# An antibody Fv on a cytochrome c oxidase subunit

The binder covers a largely helical surface of a cytochrome c oxidase subunit 6B2-like protein from Syrphini hoverflies. One stretch offers aromatic and aliphatic side chains, another offers acidic ones, and loops flank both.

Target sequence: MPKKKEPVEIKLGSVPKDPRFPSQNQTRYCYESYCDYFRCMKKLEVGQDQESCNYFKKAFTVMCPNDWISKWNDQREAGTFPGRI

Starting Fv: VH: EVQLVESGGGLVQPGGSLRLSCVASGLTSRNARESWVRQAPGKGLEWVSAINLVLDRIYYSDSVKGRFTISRDSSMNTLYLQMDSLRVEDTAVYFCARQEGNRDNFFSFLRSALNYWGQGTLVTVSS VL: QSVVTQPPSVSAAPGQKVTISCSGGSFNDPRVRVSWYQQLPGTAPKLLIYDNSKRPSGIPDRFSGSKSGTSATLDITGLQTGDEADYYCGTYDVSRREWVFGGGTKLTVL

Modelled complex:
């Protein structure tokens, strides 16, 4: 099967719209790792080493397309990120 | 209490370089955005550059893009501004300033402001 | 790019009220928030008002802010000679991720 995935699964809203029906295991792990990084950072107190959160950052950096990370970061800065974190 | 202290200002010729530092102490949050803001003599405030410390995103004003580089050493809580290809119009007092996010708009900073300011460091660019 | 405009100067007598205005086209958007900064002569700016009308701890309630339409105001009541300073309004431009400041207003207490 040499056919690549349609952009619909990696496009703007497919990942966060219905997480019960992920299109790919990598896509779900990507989104979960991204959210876990920020969940970890939110719990981190001043003086604690953020290295424990960097595990999740490395994971989503490897697994997520750069366009998705950029879009999600834009949404966080604009206050429109659809996740609970 | 949060304190910011700038250093590294001085007199430099056009085309020269300087590196500014801003050491932060008393920090209680990592959810922050740190900026450089400058003020030319007798003029108003001009935002120069910022870094979002959690998203690792960096922004520059159009007036400095390509010439200035912002960076941060988190182990030292020190913000840097490397200024290259300096021009006479870059003459200003340079302030570091910090805004802290809140729990409701985590990392967005839309409702925050520049809560903390250093006392500034003077950069003079003249022949 | 956003433009934020302030009058260059205002004056009033001790004990009186002064209003400093700040205007910007982006202020119509309810997500745009205005902050105000006081800069005493020879010192760094200090935050007076954030989120349009909120005061940080330590700022007396004779300083108040509001935003309506394309305009924001800083009201200072019970003017004191120590209030002579430059006052800046500022807003965070979400689309450019930049701070934009007004040109500043010099307050003279006569």
């Amino acid at each position: 099967m040499p056919k690549k995935k349609e952009p619909v699964e990696i496009k703007l809203g497919s990942v966060p719209k219905d997480p019960r029906f992920p299109s790919q295991n990598q896509t779900r792990y990507c989104y979960e790792s991204y959210c876990d990084y920020f969940r970890c950072m939110k719990k981190l107190e001043v003086g604690q080493d953020q290295e424990s959160c960097n595990y999740f950052k490395k994971a989503f950096t490897v697994m997520c397309p750069n366009d998705w990370i950029s879009k999600w970061n834009d949404q966080r800065e604009a206050g429109t990120f659809p996740g609970r974190i | 209490e949060v304190q910011l202290v700038e250093s590294g200002g001085g007199l430099v010729q056009p085309g020269g370089s300087l590196r500014l530092s801003c050491v932060a102490s008393g920090l209680t949050s990592r959810n922050a955005r740190e900026s450089w803001v400058r003020q030319a003599p007798g003029k108003g405030l001009e935002w120069v550059s910022a870094i979002n410390l959690v998203l690792d995103r960096i922004y520059y004003s159009d007036s400095v893009k390509g010439r200035f580089t912002i960076s941060r050493d988190s182990s030292m809580n020190t913000l840097y501004l490397q200024m290259d290809s300096l021009r006479v119009e870059d003459t200003a007092v340079y302030f570091c300033a910090r805004q802290e996010g809140n729990r409701d708009n985590f990392f967005s900073f839309l409702r925050s402001a520049l809560n903390y300011w250093g006392q500034g460091t003077l950069v003079t660019v003249s022949s | 790019q956003s433009v934020v405009t302030q009058p260059p100067s205002v004056s009033a007598a001790p004990g009186q009220k002064v209003t400093i205005s700040c205007s910007g086209g982006s202020f119509n958007d309810p997500r745009v928030r205005v902050s105000w900064y006081q800069q005493l002569p020879g010192t760094a700016p200090k935050l007076l008002i954030y989120d349009n009308s909120k005061r940080p701890s330590g700022i007396p309630d004779r300083f108040s802010g509001s935003k309506s339409g394309t305009s924001a105001t800083l009201d200072i009541t019970g003017l004191q000679t120590g209030d002579e300073a430059d006052y800046y309004c500022g807003t965070y431009d979400v689309s450019r991720r930049e701070w934009v400041f007004g040109g500043g207003t010099k307050l003279t207490v006569l």

All structures and binding outcomes here are computed, not measured. HC and LC mark the binder's heavy and light chains, and residues without either label belong to the target. Numbering is sequential along each chain, not an antibody scheme.

## CDR-H3 and CDR-L3 at the rim

The first mutant pairs HC S108Q in CDR-H3 with LC R96F in CDR-L3. HC Ser108 only grazes Arg76, Glu77 and Gly79, and LC Arg96 has no stable contact. The predicted verdict is an improved binder, and both substitutions are carried forward.

HC Gln108 rests against Gly79 and LC Phe96 against Pro2, while HC Ile51 and HC Asp56 pick up Ile10. Removing a positive charge may suit the target's lysine-rich N-terminus, though neither substitution is tested alone.

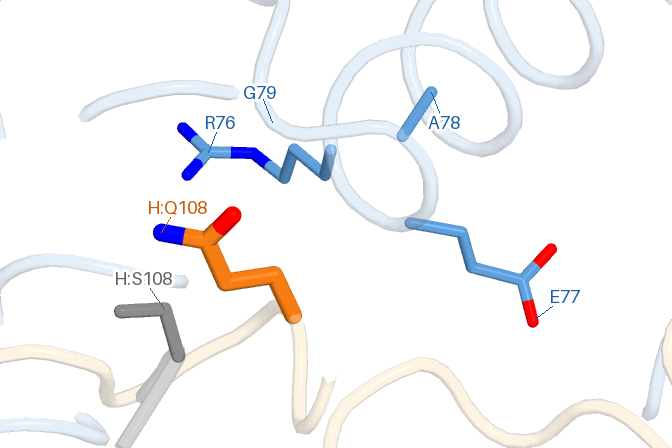
HC S108Q beside Arg76, Glu77, Ala78 and Gly79, with the old side chain gray, the new one orange and target residues blue. Dashes in these pictures mark polar contacts in a single prediction; only those that persist from model to model count as bonds in the text.

## CDR-H2 and the helical face

HC L55T, HC F107D and LC V94A come together. HC Leu55, in CDR-H2, lies against Phe38, Asn73, Arg76 and Glu77. HC Phe107 contacts Phe38, Arg76 and Ile85, and LC Val94 brushes Ala78. Predicted affinity decreases sharply, so the mutant is dropped.

No reliable pose emerges. Making both hydrophobic side chains around Phe38 smaller and polar plausibly removes much of the buried nonpolar surface.

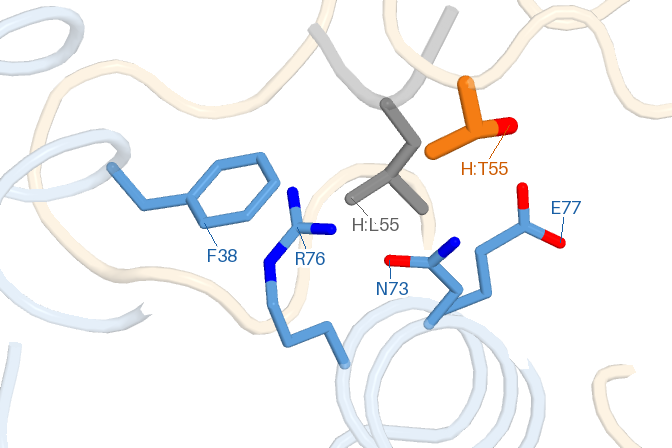
HC L55T with Phe38, Asn73, Arg76 and Glu77.

The next mutant combines HC T28D, HC L55A and LC V94D. HC Thr28, in CDR-H1, skims Val46, while HC Leu55 and LC Val94 start from the contacts just described. Modelled binding goes down, and none is kept.

HC Asp28 still skims Val46, HC Ala55 barely reaches the helices, and LC Asp94 makes no lasting contact. The salt bridge from LC Arg97 to Glu77 also goes. Alanine is probably too short to replace leucine, and an aspartate near the acidic patch may add to the cost.

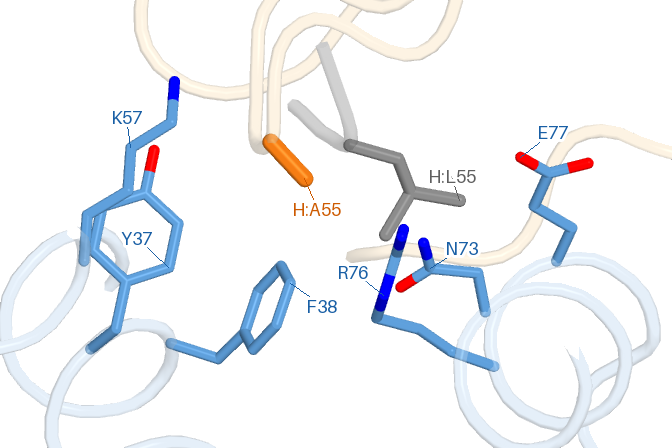
HC L55A with Tyr37, Phe38, Lys57, Asn73, Arg76 and Glu77.

## Arginines around the site

HC R30S, HC R103K and LC R97G each replace an arginine. HC Arg30 leans on Leu44 and hydrogen-bonds to the Glu45 and Gln48 backbone, while HC Arg103 grazes Lys42, Lys43 and Glu45. LC Arg97 forms salt bridges with Asp74 and Glu77, touches Pro7 and the Lys5 backbone, and sits near the like-charged Lys4. This mutant is a worse predicted binder than the best design so far.

HC Ser30 and HC Lys103 touch only lightly, and LC Gly97 has no steady partner. Lost charge pairing and lost packing on Leu44 are both plausible causes.

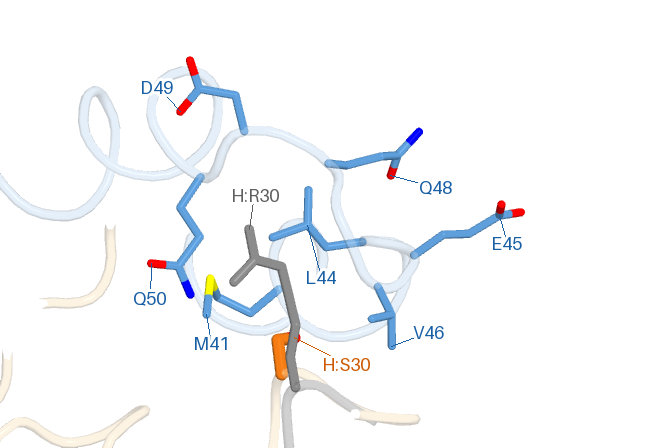
HC R30S with Met41, Leu44, Glu45, Val46 and Gln48.

HC L110I and LC R97K alter the leucine resting on Ala78 and the arginine paired with Asp74 and Glu77. The mutant seems, in the model, to bind about as strongly as the best design so far, which stays in place.

HC Ile110 only brushes Glu77 and Ala78. LC Lys97 keeps Pro7 and the Asp74 salt bridge but gives up Glu77, suggesting that a positive charge reaching Asp74 is enough here.

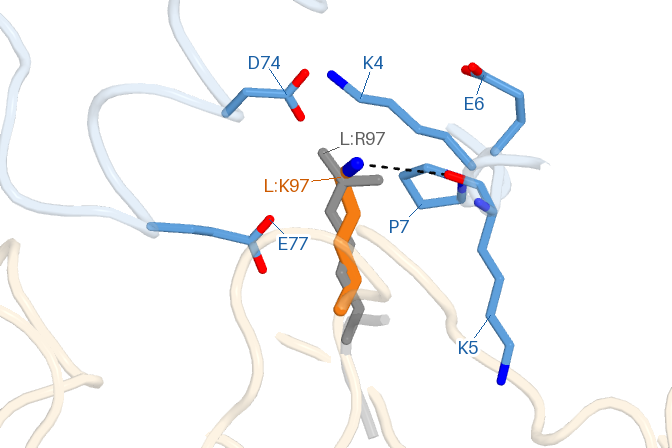
LC R97K with Lys4, Lys5, Pro7, Asp74 and Glu77.

## The N-terminal segment and the Val46 loop

HC D56I is paired with LC F96Q. HC Asp56 forms a salt bridge with Lys57 and meets Ile10 through packing and a backbone hydrogen bond, and LC Phe96 sits on Pro2. Binding is predicted to be looser, and the pair is set aside.

HC Ile56 scarcely touches Lys57, LC Gln96 finds no partner, and the Ile10 contacts disappear. Isoleucine cannot pair with a lysine's charge, which may explain part of the loss.

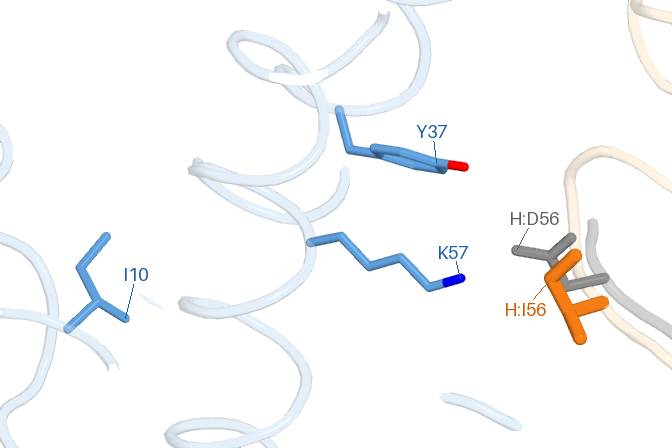
HC D56I with Ile10, Tyr37 and Lys57.

In CDR-H1, HC L27P and HC R30K change a leucine that grazes Val46 and the arginine holding the Leu44–Gln48 loop. The computed verdict is an equivalent binder, and neither is adopted.

HC Pro27 settles against Val46, while HC Lys30 loses the backbone hydrogen bonds and makes only glancing contacts. LC Ser95 and LC Arg97 gain polar links to Lys5 and Glu6. Either gains offset losses, or the arginine's hydrogen bonds contribute little.

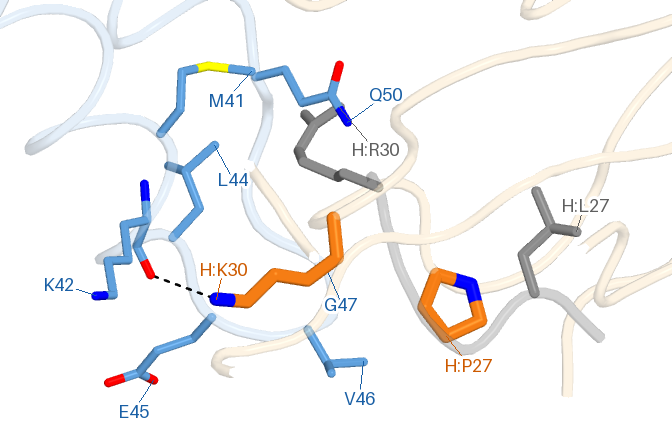
HC R30K and HC L27P with Met41, Leu44, Glu45 and Val46.

## CDR-H2 positions 57 and 58

HC S29N accompanies HC R57G. HC Ser29 barely meets Val46. HC Arg57 forms salt bridges with Glu9, Asp74 and Glu77, hydrogen-bonds to Ser70, and lies along Pro7 and Asn73. Predicted affinity falls steeply, and the mutant is discarded.

The model yields no trustworthy pose. Glycine removes the whole charged side chain and makes the loop more flexible, so it is the likelier cause.

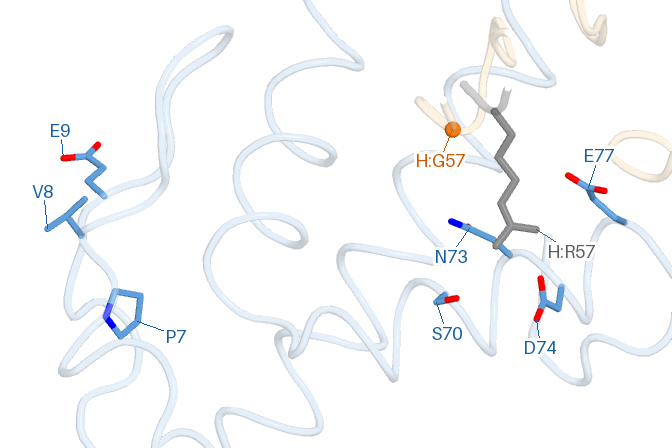
HC R57G with Pro7, Glu9, Ser70, Asn73, Asp74 and Glu77.

HC I58Y and HC L110F introduce aromatic rings. HC Ile58 packs against Val8 and Ile10, with a backbone hydrogen bond to Val8, and HC Leu110 rests on Ala78. Computed binding goes down, so neither is retained.

HC Tyr58 makes no stable contact, HC Phe110 only skims Ala78, and HC Ile51 and HC Asp56 let go of Ile10. A ring may fit poorly where the branched isoleucine held the N-terminal segment.

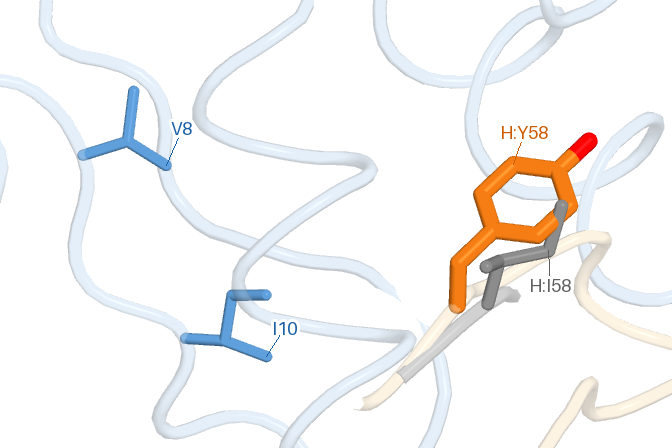
HC I58Y with Val8 and Ile10.

HC I58F comes with LC S95Y. Again HC Ile58 starts against Val8 and Ile10, while LC Ser95 lightly touches Lys4 and Lys5. This is a far worse predicted binder than the best design so far.

No confident structure is available to explain it. Both mutants with a ring at HC 58 fare badly, consistent with a shape mismatch, although LC Tyr95 could contribute here.

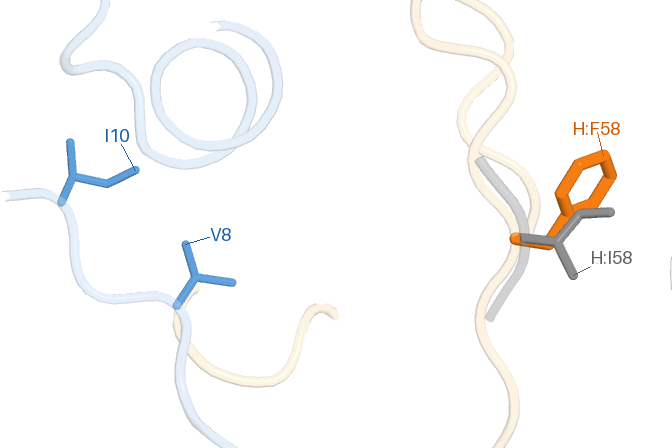
HC I58F with Val8 and Ile10.

## The helix carrying Phe38

HC N31F in CDR-H1 joins HC V54P in CDR-H2. HC Asn31 has no steady contact, and HC Val54 lies on Phe38. The mutant is predicted to bind more strongly than the best design so far, and both substitutions are carried forward.

HC Phe31 covers Phe38, Met41 and Lys42, and HC Pro54 meets Tyr37, Phe38 and Met41. HC Leu55 trades Glu77 for Tyr37 and Lys57, HC Asn52 hydrogen-bonds to Glu77, and the hold on Ile10 loosens. Fuller burial of this hydrophobic helix face probably explains the gain, and proline may also stiffen the loop.

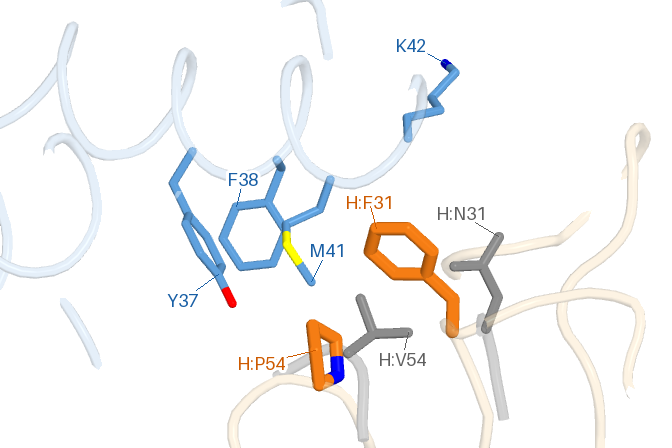
HC V54P and HC N31F with Tyr37, Phe38, Met41 and Lys42.

## CDR-H3 and the acidic patch

HC R57T is combined with HC F109S. HC Arg57 now contacts Pro7 and Asn73 and pairs with Asp74 and Glu77. HC Phe109 lies against Glu77 and shares a backbone hydrogen bond with it. Predicted binding is looser, and the mutant is not kept.

HC Thr57 barely reaches Asn73, and HC Ser109 has no stable contact. HC Arg33 picks up Glu77, but apparently cannot make up for the losses at the acidic patch.

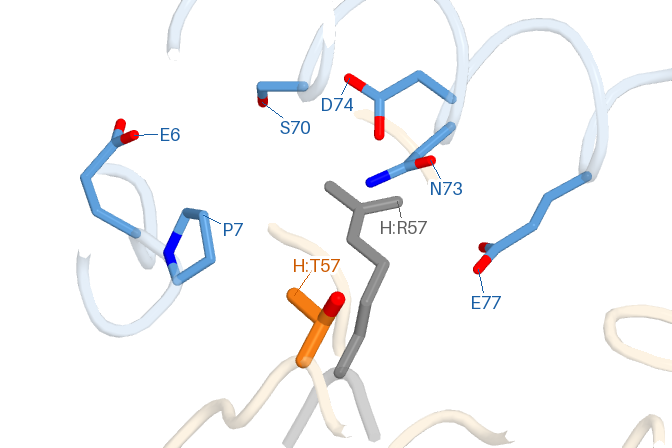
HC R57T with Pro7, Asn73, Asp74 and Glu77.

HC L27I, HC F106M and HC F107Y are tried together. HC Leu27 grazes Val46, HC Phe106 lies on Lys42, and HC Phe107 on Ile85. The predicted verdict is an equivalent binder, leaving the best design so far unchanged.

HC Ile27 packs against Val46, HC Met106 keeps Lys42, and HC Tyr107 reaches both Arg76 and Ile85. Bulky, largely nonpolar replacements seem able to do the same jobs.

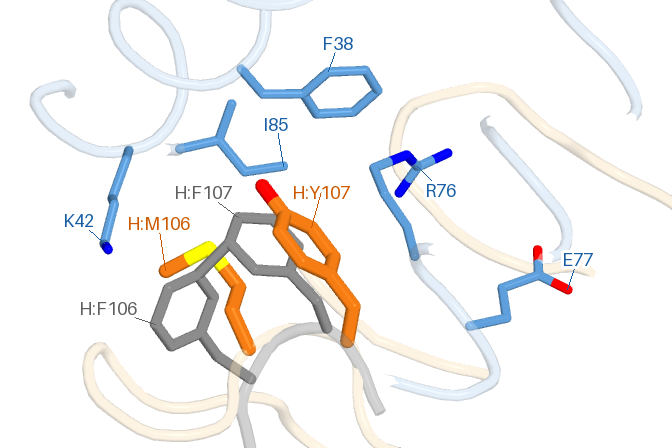
HC F107Y and HC F106M with Phe38, Lys42, Arg76 and Ile85.

HC Q108S restores the starting serine, alongside HC L110V. HC Gln108 rests on Gly79 and HC Leu110 on Ala78. Modelled affinity is maintained, and neither substitution is adopted.

HC Ser108 contacts Glu77 and Ala78, HC Val110 keeps Ala78, and HC Phe106 takes up Gly79. The loop appears to redistribute its contacts, so the glutamine looks dispensable in this background.

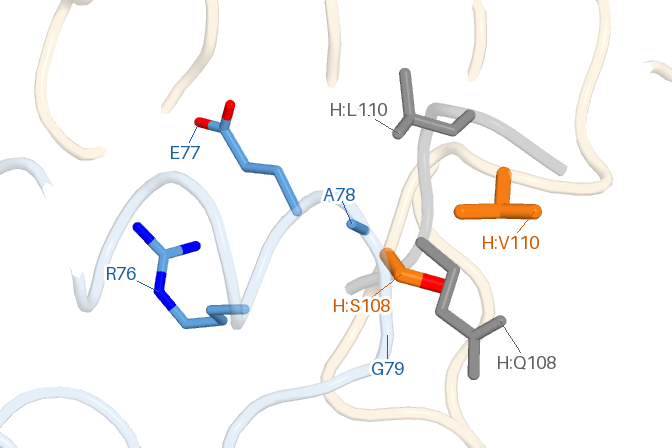
HC Q108S and HC L110V with Arg76, Glu77, Ala78 and Gly79.

HC L110R and LC F96L replace the side chains on Ala78 and Pro2, respectively. Predicted binding stays put, as does the best design so far.

HC Arg110 has no lasting contact and LC Leu96 only brushes Lys5, while LC Val94 moves onto Ala78. Neither original contact seems essential, perhaps because other residues can cover Ala78.

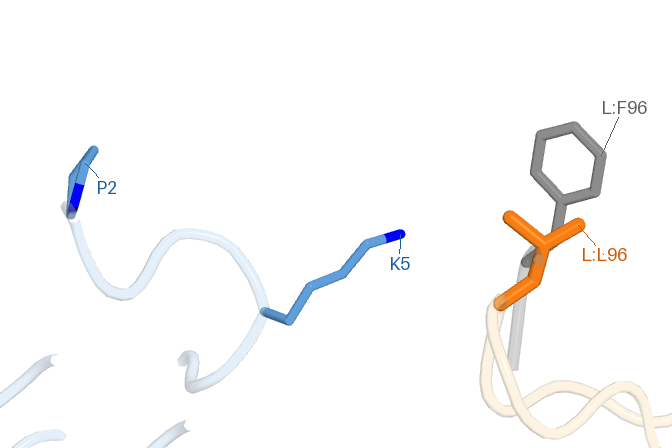
LC F96L with Pro2 and Lys5.

HC R57H and HC Q108F change the arginine paired with Asp74 and Glu77 and the glutamine on Gly79. This is a much worse predicted binder than the best design so far.

The pose shifts. HC His57 packs against and hydrogen-bonds to Asn73 but forms no salt bridge, HC Phe108 stays on Gly79, and HC Phe31 loses Lys42. Like glycine and threonine, the shorter, mostly neutral histidine probably cannot supply arginine's reach and charge.

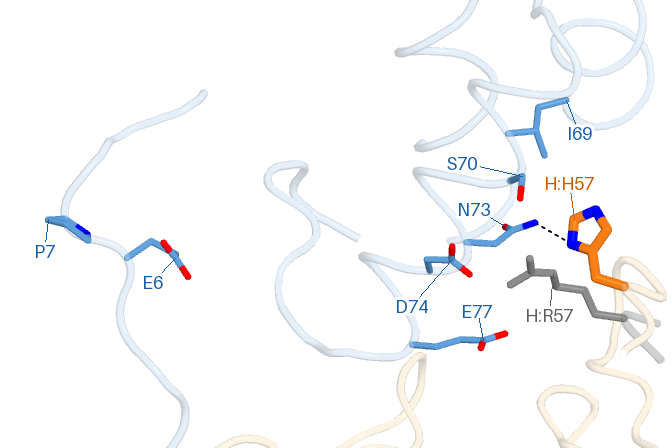
HC R57H with Ser70, Asn73, Asp74 and Glu77.

## CDR-H1 and the Leu44 loop

This mutant carries HC R30L, HC F109S and LC Y92L. HC Arg30 lies on Met41 and Leu44 and hydrogen-bonds to the Glu45 and Gln48 backbone. HC Phe109 contacts Glu77, and LC Tyr92 has no stable target contact. The mutant is predicted to bind more strongly than the best design so far, and all three substitutions are kept.

The pose shifts, with HC Leu30 nestling against Met41, Leu44 and Val46. HC Ser109 and LC Leu92 make no steady contact, but HC Arg111 replaces HC Leu110 on Ala78, and LC Arg31 engages the Ala78 backbone and Thr80. Leucine plausibly suits this nonpolar patch, though the others may help indirectly. The tolerance of HC F109S also points to HC R57T as the cause of their earlier joint loss.

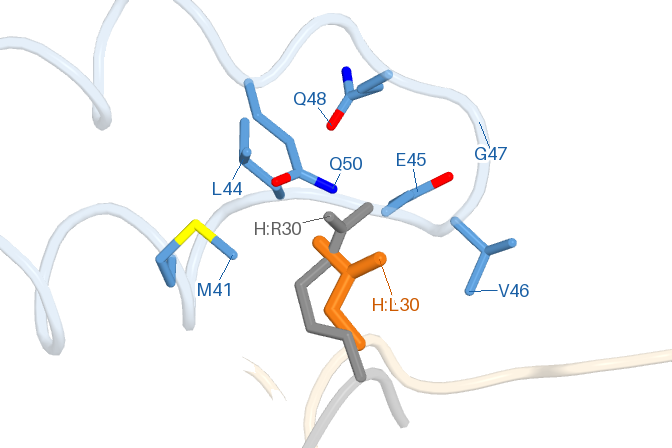
HC R30L with Met41, Leu44, Glu45, Val46 and Gln48.

## What the target wants

That last mutant is the best overall, with a confidently modelled interface and far better predicted binding than the start. It carries HC R30L, N31F, V54P, S108Q and F109S, plus LC Y92L and R96F.

Final Fv: VH: EVQLVESGGGLVQPGGSLRLSCVASGLTSLFARESWVRQAPGKGLEWVSAINLPLDRIYYSDSVKGRFTISRDSSMNTLYLQMDSLRVEDTAVYFCARQEGNRDNFFQSLRSALNYWGQGTLVTVSS VL: QSVVTQPPSVSAAPGQKVTISCSGGSFNDPRVRVSWYQQLPGTAPKLLIYDNSKRPSGIPDRFSGSKSGTSATLDITGLQTGDEADYYCGTLDVSFREWVFGGGTKLTVL

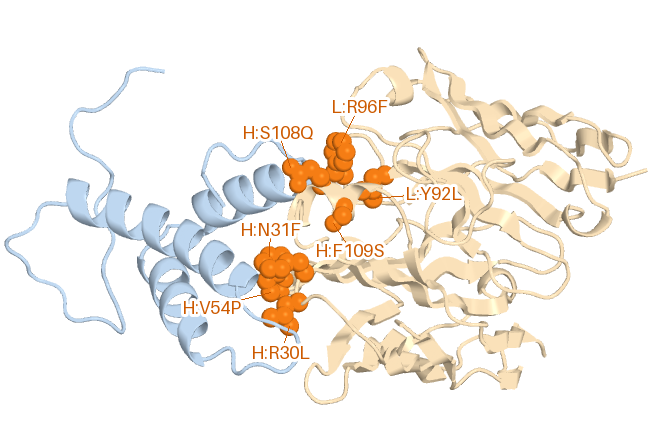
The final complex, with the target pale blue, the binder pale orange and side chains that differ from the start as orange spheres.

The predictions favor nonpolar cover over Tyr37, Phe38, Met41, Leu44 and Val46, supplied by HC Leu30, HC Phe31, HC Pro54 and HC Leu55, the last also reaching Phe60. Bulky side chains at HC 106 and HC 107 extend that cover to Lys42 and Ile85.

At Asp74 and Glu77, they favor long, positive side chains: arginine at HC 57, and arginine or lysine at LC 97. HC Asn52 and HC Tyr59 add hydrogen bonds to Glu77. The rim near Ala78, including HC 110, is more forgiving.

They disfavor shortening HC Leu55, replacing HC Arg57, stripping the charge from HC Asp56 or LC Arg97, placing a ring at HC 58, and putting an acid at HC 107. Every mutant combines substitutions, so these single-position preferences remain inferences.